# Side-chain preferences of a minibinder against the ATP synthase epsilon chain

The target was the ATP synthase epsilon chain from Alphaproteobacteria: MSERLTFDMVSPEKHLFSAEVDVVTVPGSEGDFGVLANHSPMMSVLRPGIVLVEDGGTTMRYFVQGGFADVTPDGLTILAEQALAVDGDDKDALQDAVTEARSRVEAETDEQKKAEAESILRVLEEIQ

The starting design was a 64-residue minibinder: HMTKKELLKEGKKAFKEIEAMMAILVAVEAADPTKSNKELAALLRRIIRAKIQRVAPIIYELQQ

The site consisted mainly of β-strands, where target Met43, Phe68 and Leu79 formed a nonpolar surface beside Asp70. It also included the target segment from Val10 to His15 and the loop residue Glu81. The binder faced this site with Leu8, Lys12, Phe15, Ile18, Glu19 and Met22 of helix 1, and Arg45, Ile48, Arg49, Ile52, Val55, Ile59 and Gln63 of helix 2.

All structures and binding outcomes described here were predicted computationally rather than measured. Each mutant was compared with the parent sequence, meaning the best design up to that point.

1. I59L, in helix 2, was predicted to be tolerated, without benefit. Isoleucine had contacted target Val10, Pro12, Lys14 and His15, whereas leucine reached only Val10 and Pro12. Binder Phe15 meanwhile gained contact with target Phe68, which may have offset the loss. The parent sequence kept Ile59.

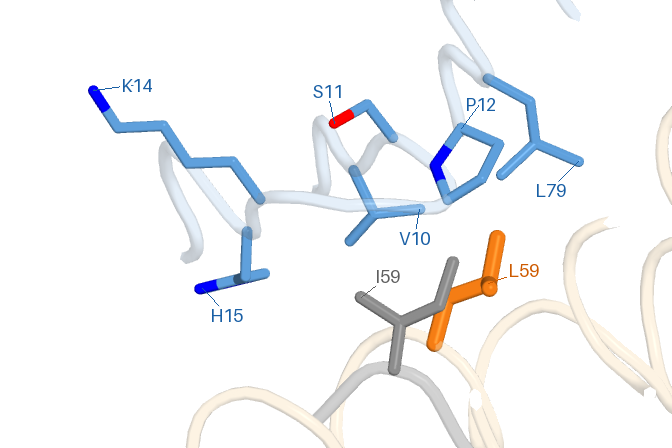
I59L beside target Val10, Pro12, Lys14 and His15, with the old side chain in gray, the new one in orange and target residues in blue. These views use one predicted model apiece and draw its polar contacts as dashes; the text follows the consensus of the predictions, so the two can differ.

2. Predicted affinity decreased with I48M, which was discarded. Ile48 of helix 2 had rested against target Met43, and the mutant could not be placed reliably on the target. Methionine is also nonpolar, so the shorter, stiffer shape of isoleucine may have mattered.

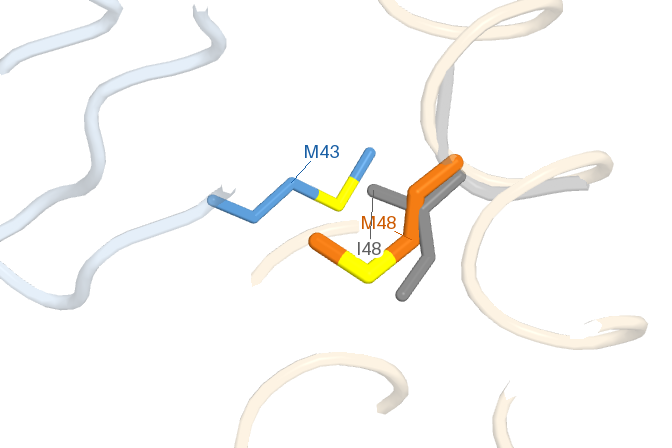
I48M overlaid on the parent pose, with target Met43.

3. K12A was predicted to destabilize the complex and was not retained. Lys12 of helix 1 had lain against target Glu13 and formed a salt bridge with it. The mutant's binding mode was uncertain, but alanine has neither the reach nor the charge for that pairing, a likely reason for the loss.

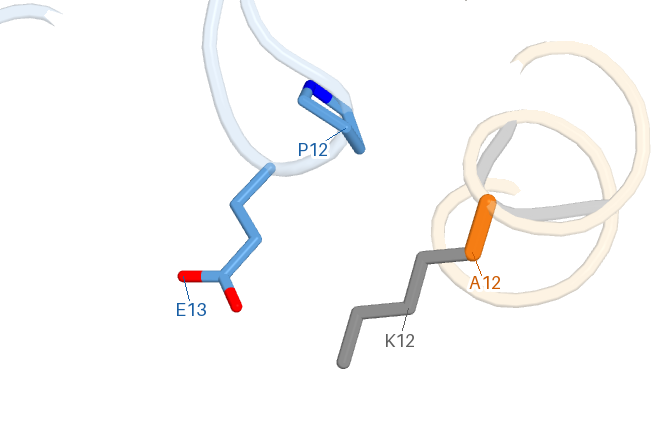
K12A overlaid on the parent pose, with target Pro12 and Glu13.

4. I18D was predicted to be harmful, so the parent sequence stood. Ile18 of helix 1 had contacted target Phe68, and no dependable arrangement emerged for the mutant. Aspartate probably suited this aromatic neighbor poorly, since a carboxylate is costly to withdraw from water.

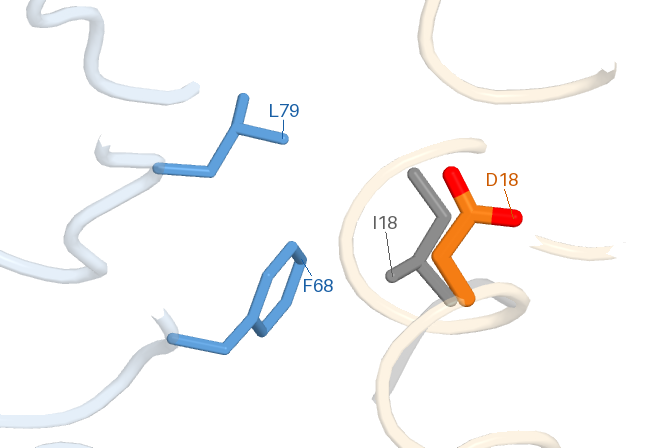
I18D overlaid on the parent pose, with target Phe68 and Leu79.

5. L8K was predicted to be harmless but was not carried forward. Leu8 of helix 1 had touched target Glu13, while lysine merely grazed target Pro12 and formed no salt bridge. The original contact therefore seemed to contribute little.

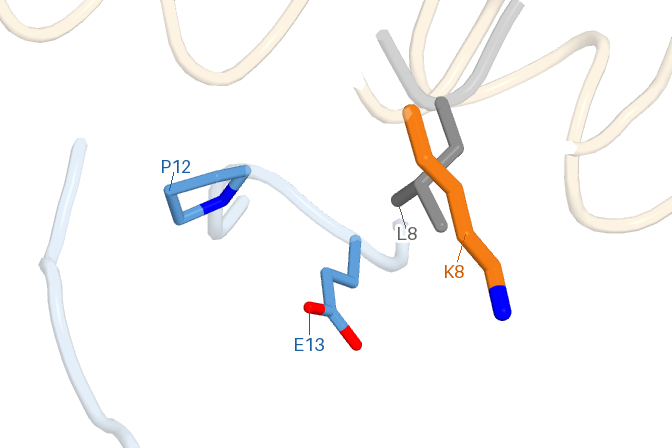
L8K near target Pro12 and Glu13.

6. F15Y was predicted to be advantageous, and this mutant became the parent sequence. Phe15 of helix 1 had contacted target Pro12, Leu79, Ala80 and Glu81. Tyrosine kept all but Ala80, added target Gly67 and Phe68, and hydrogen-bonded to the Gly67 backbone. Its hydroxyl plausibly supplied a polar anchor while the ring preserved the packing. Elsewhere, binder Tyr60 gained a hydrogen bond to target His15.

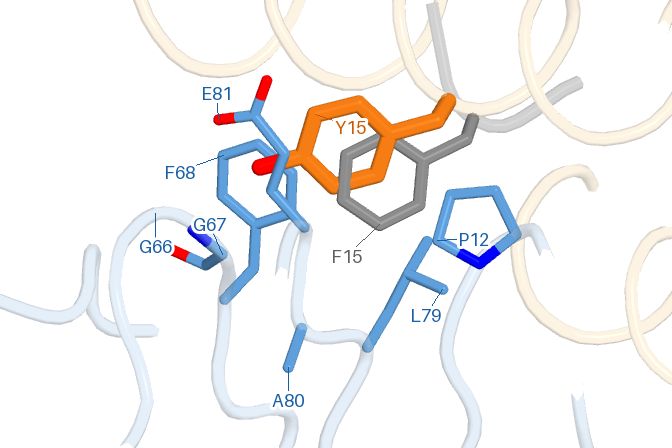
F15Y among target Pro12, Gly67, Phe68, Leu79, Ala80 and Glu81.

7. Predicted affinity decreased sharply with Y15R, and tyrosine was kept. The mutation removed the ring that had sat among target Pro12, Phe68 and Leu79, along with tyrosine's bond to target Gly67, and the mutant's placement was unresolved. Arginine can donate hydrogen bonds, but its flexible, charged side chain was presumably a poor substitute in this largely nonpolar setting.

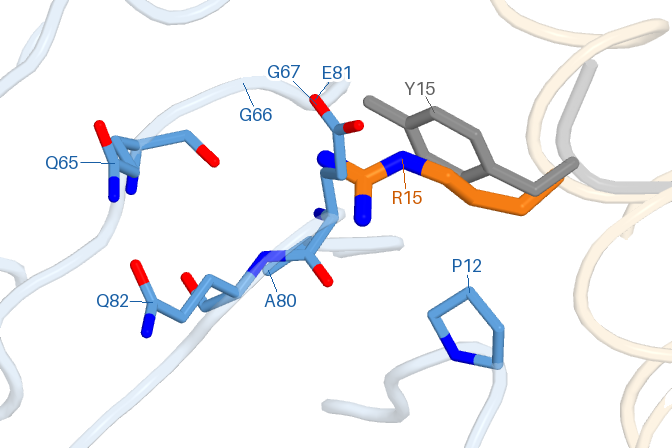
Y15R overlaid on the parent pose, with target Pro12, Gly67, Ala80 and Glu81.

8. I52V was predicted to be severely damaging and was rejected. In the parent sequence, Ile52 of helix 2 had only brushed target Asp70, Thr77 and Leu79, yet the valine mutant had no trustworthy binding geometry. Such light contacts did not explain so large a penalty for removing one carbon.

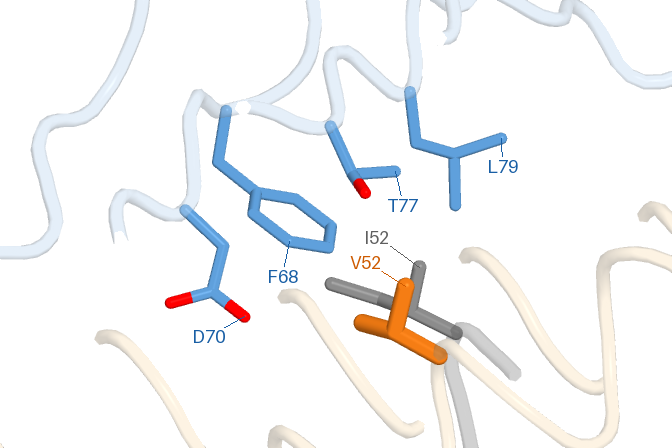
I52V with target Phe68, Asp70, Thr77 and Leu79.

9. Y60S left predicted affinity essentially unchanged and was not adopted. Tyr60 of helix 2 had leaned on target His15 and hydrogen-bonded to it, whereas serine scarcely reached it. Binder Ile59 gained contact with target Ser11, and binder Leu62 lost contact with target Glu13. The bond to His15 thus appeared dispensable.

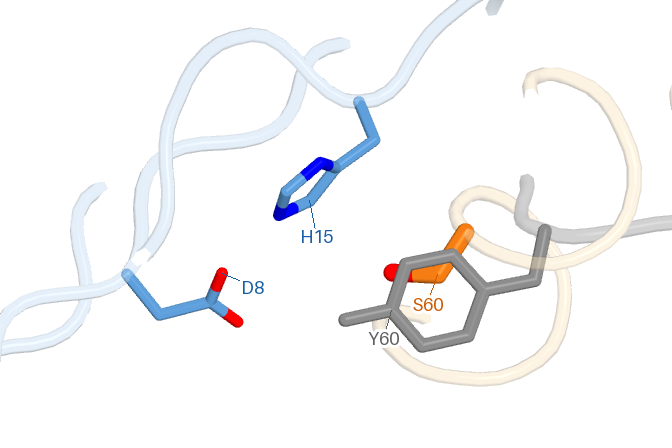
Y60S near target Asp8 and His15.

10. Q63E was predicted to stabilize the complex and joined F15Y in the parent sequence. Like glutamine, the glutamate near the end of helix 2 contacted target Lys14 and His15 and hydrogen-bonded to the His15 backbone. Its negative charge may have complemented Lys14, although no salt bridge was modelled. Binder Val55 and Ile59 also gained contacts with target Leu79 and Glu13, respectively, while binder Tyr60 lost its interactions with target His15.

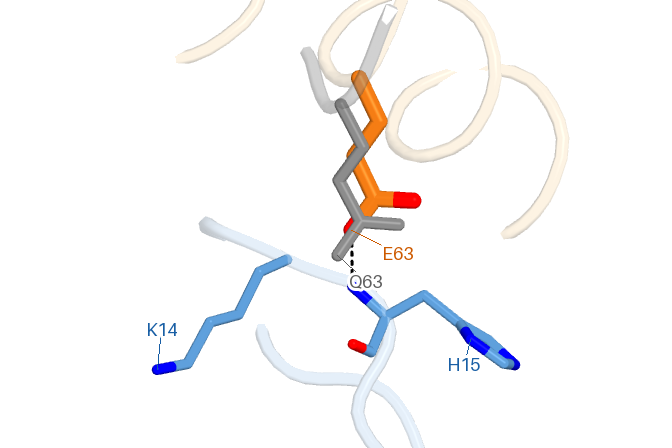
Q63E beside target Lys14 and His15.

11. R45I was predicted to be very harmful and was set aside. Arg45 of helix 2 had lain against target Met43 without forming a salt bridge to the target. Isoleucine might seem a natural partner for methionine, but the mutant could not be positioned with confidence, suggesting that arginine supplied more than nonpolar surface.

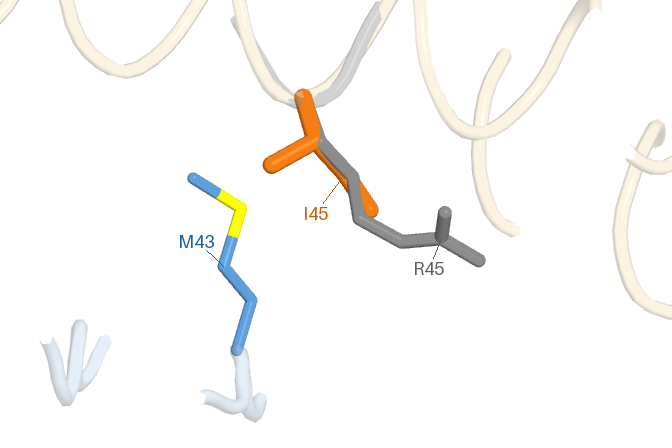
R45I overlaid on the parent pose, with target Met43.

12. I18V was predicted to be tolerated, and the parent sequence remained as it was. Valine preserved isoleucine's contact with target Phe68 and also met target Leu79. Taken with I18D, this suggested that nonpolar character mattered more here than exact size.

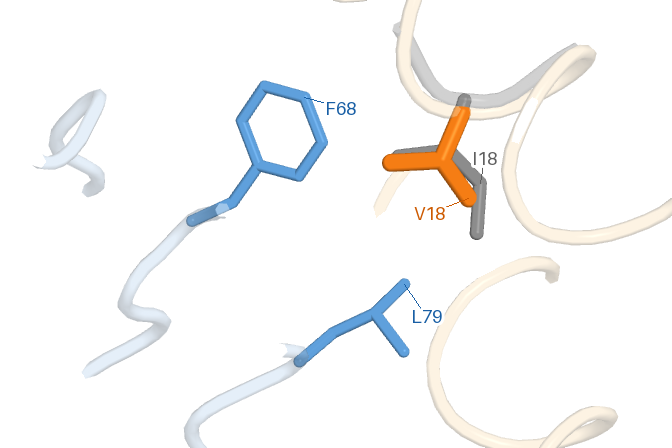
I18V beside target Phe68 and Leu79.

13. A large decrease in predicted affinity followed R45V, and arginine was retained. Where binder Arg45 had contacted target Met43, no reliable contacts could be assigned to valine. Like isoleucine, valine is short, uncharged and β-branched, and any of these properties could have contributed.

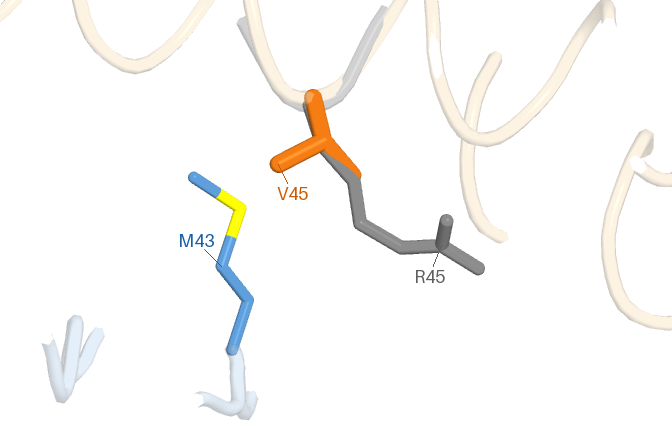
R45V overlaid on the parent pose, with target Met43.

14. K12R was predicted to be neutral and was not taken forward. Arginine reproduced both the packing and the salt bridge that lysine had made with target Glu13. Set against K12A, this implied that either long, positively charged side chain could serve.

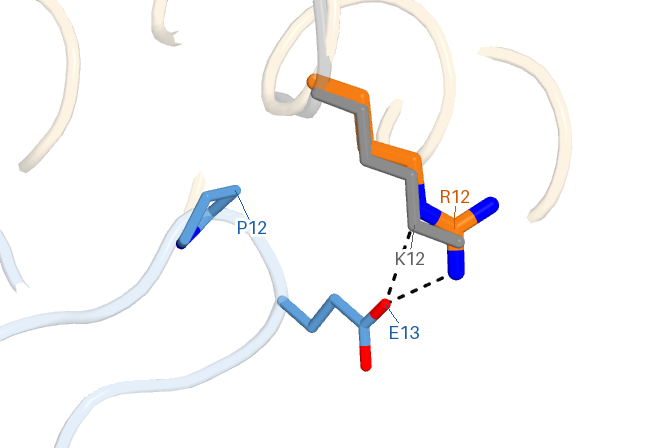
K12R near target Pro12 and Glu13.

15. R49K was predicted to destabilize the complex greatly and was discarded. Arg49 of helix 2 had contacted target Met43 and Thr72 and formed a salt bridge with target Asp70; the mutant's orientation was uncertain. Because lysine preserves the charge, arginine's greater reach or its broad, hydrogen-bonding guanidinium group was probably important.

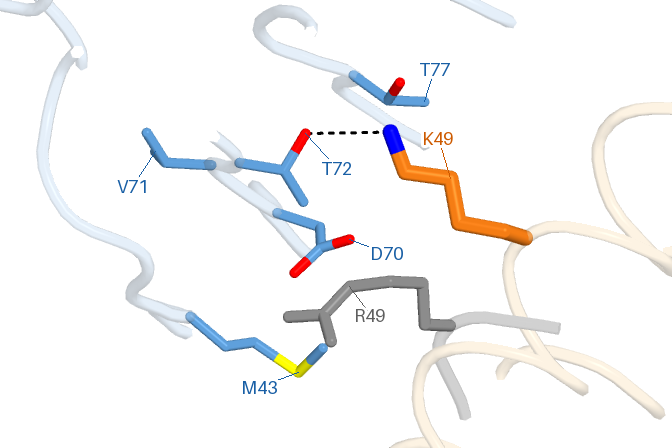
R49K with target Met43, Asp70 and Thr72.

16. Predicted affinity increased greatly with I59V, which entered the parent sequence. Valine kept isoleucine's contacts with target Pro12, Lys14 and His15 and exchanged target Glu13 for Val10. Binder Lys12 lost its packing against target Glu13 but kept the salt bridge. Since leucine had brought no gain, a smaller β-branched residue may have fitted more closely. However, Ile59 had touched the same residues in the starting design, so contacts alone did not explain the size of the effect.

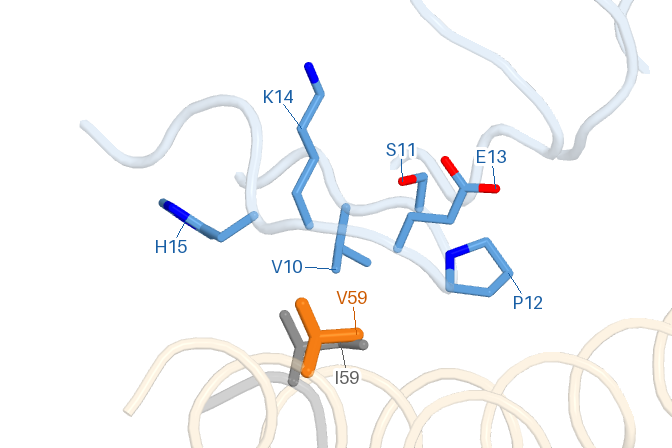
I59V among target Val10, Pro12, Glu13, Lys14 and His15.

17. R45W was predicted to be highly damaging and was not kept. It replaced the arginine that had contacted target Met43 and left the binding mode undetermined. Tryptophan is large and lacks a β-branch, so neither small size nor branching could account for every loss here. Arginine's charge or flexibility may have been needed, though the contacts did not show why.

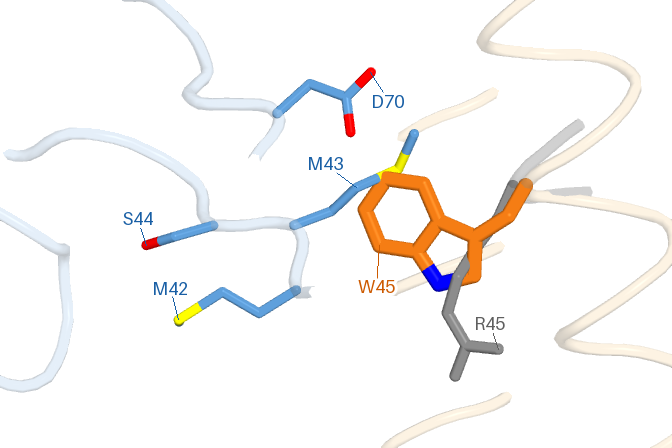
R45W overlaid on the parent pose, with target Met42, Met43, Ser44 and Asp70.

The best design carried F15Y, Q63E and I59V, and was predicted to bind far better than the starting design, with a confidently modelled interface: HMTKKELLKEGKKAYKEIEAMMAILVAVEAADPTKSNKELAALLRRIIRAKIQRVAPIVYELEQ

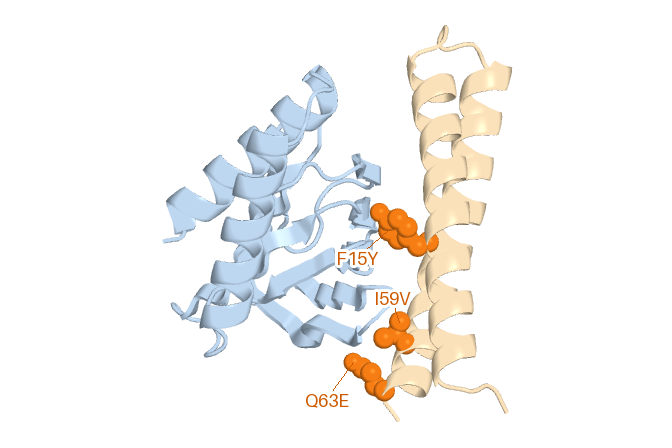
The final complex, with the target in pale blue, the binder in pale orange and the side chains introduced by F15Y, I59V and Q63E as orange spheres.

On binder helix 1, the predictions favored tyrosine at position 15, where it combined aromatic packing with a hydrogen bond to the backbone of target Gly67. They also favored lysine or arginine at position 12, opposite target Glu13, and isoleucine or valine at position 18, against target Phe68. On helix 2, they favored Arg45 and Ile48 against target Met43, Arg49 paired with target Asp70, and Ile52 beside target Leu79. A compact valine at binder position 59 and a glutamate at 63 best suited the target segment from Val10 to His15. Binder positions 8 and 60 each accepted the one substitution tried.

The predictions disfavored removing the basic side chain at binder position 12, putting arginine at 15 or aspartate at 18 against nonpolar target surface, and replacing Arg45 with a hydrophobic residue. At binder positions 48, 49 and 52, even chemically conservative mutations were predicted to be damaging, which suggested that this part of the target required a matching shape as well as matching chemistry.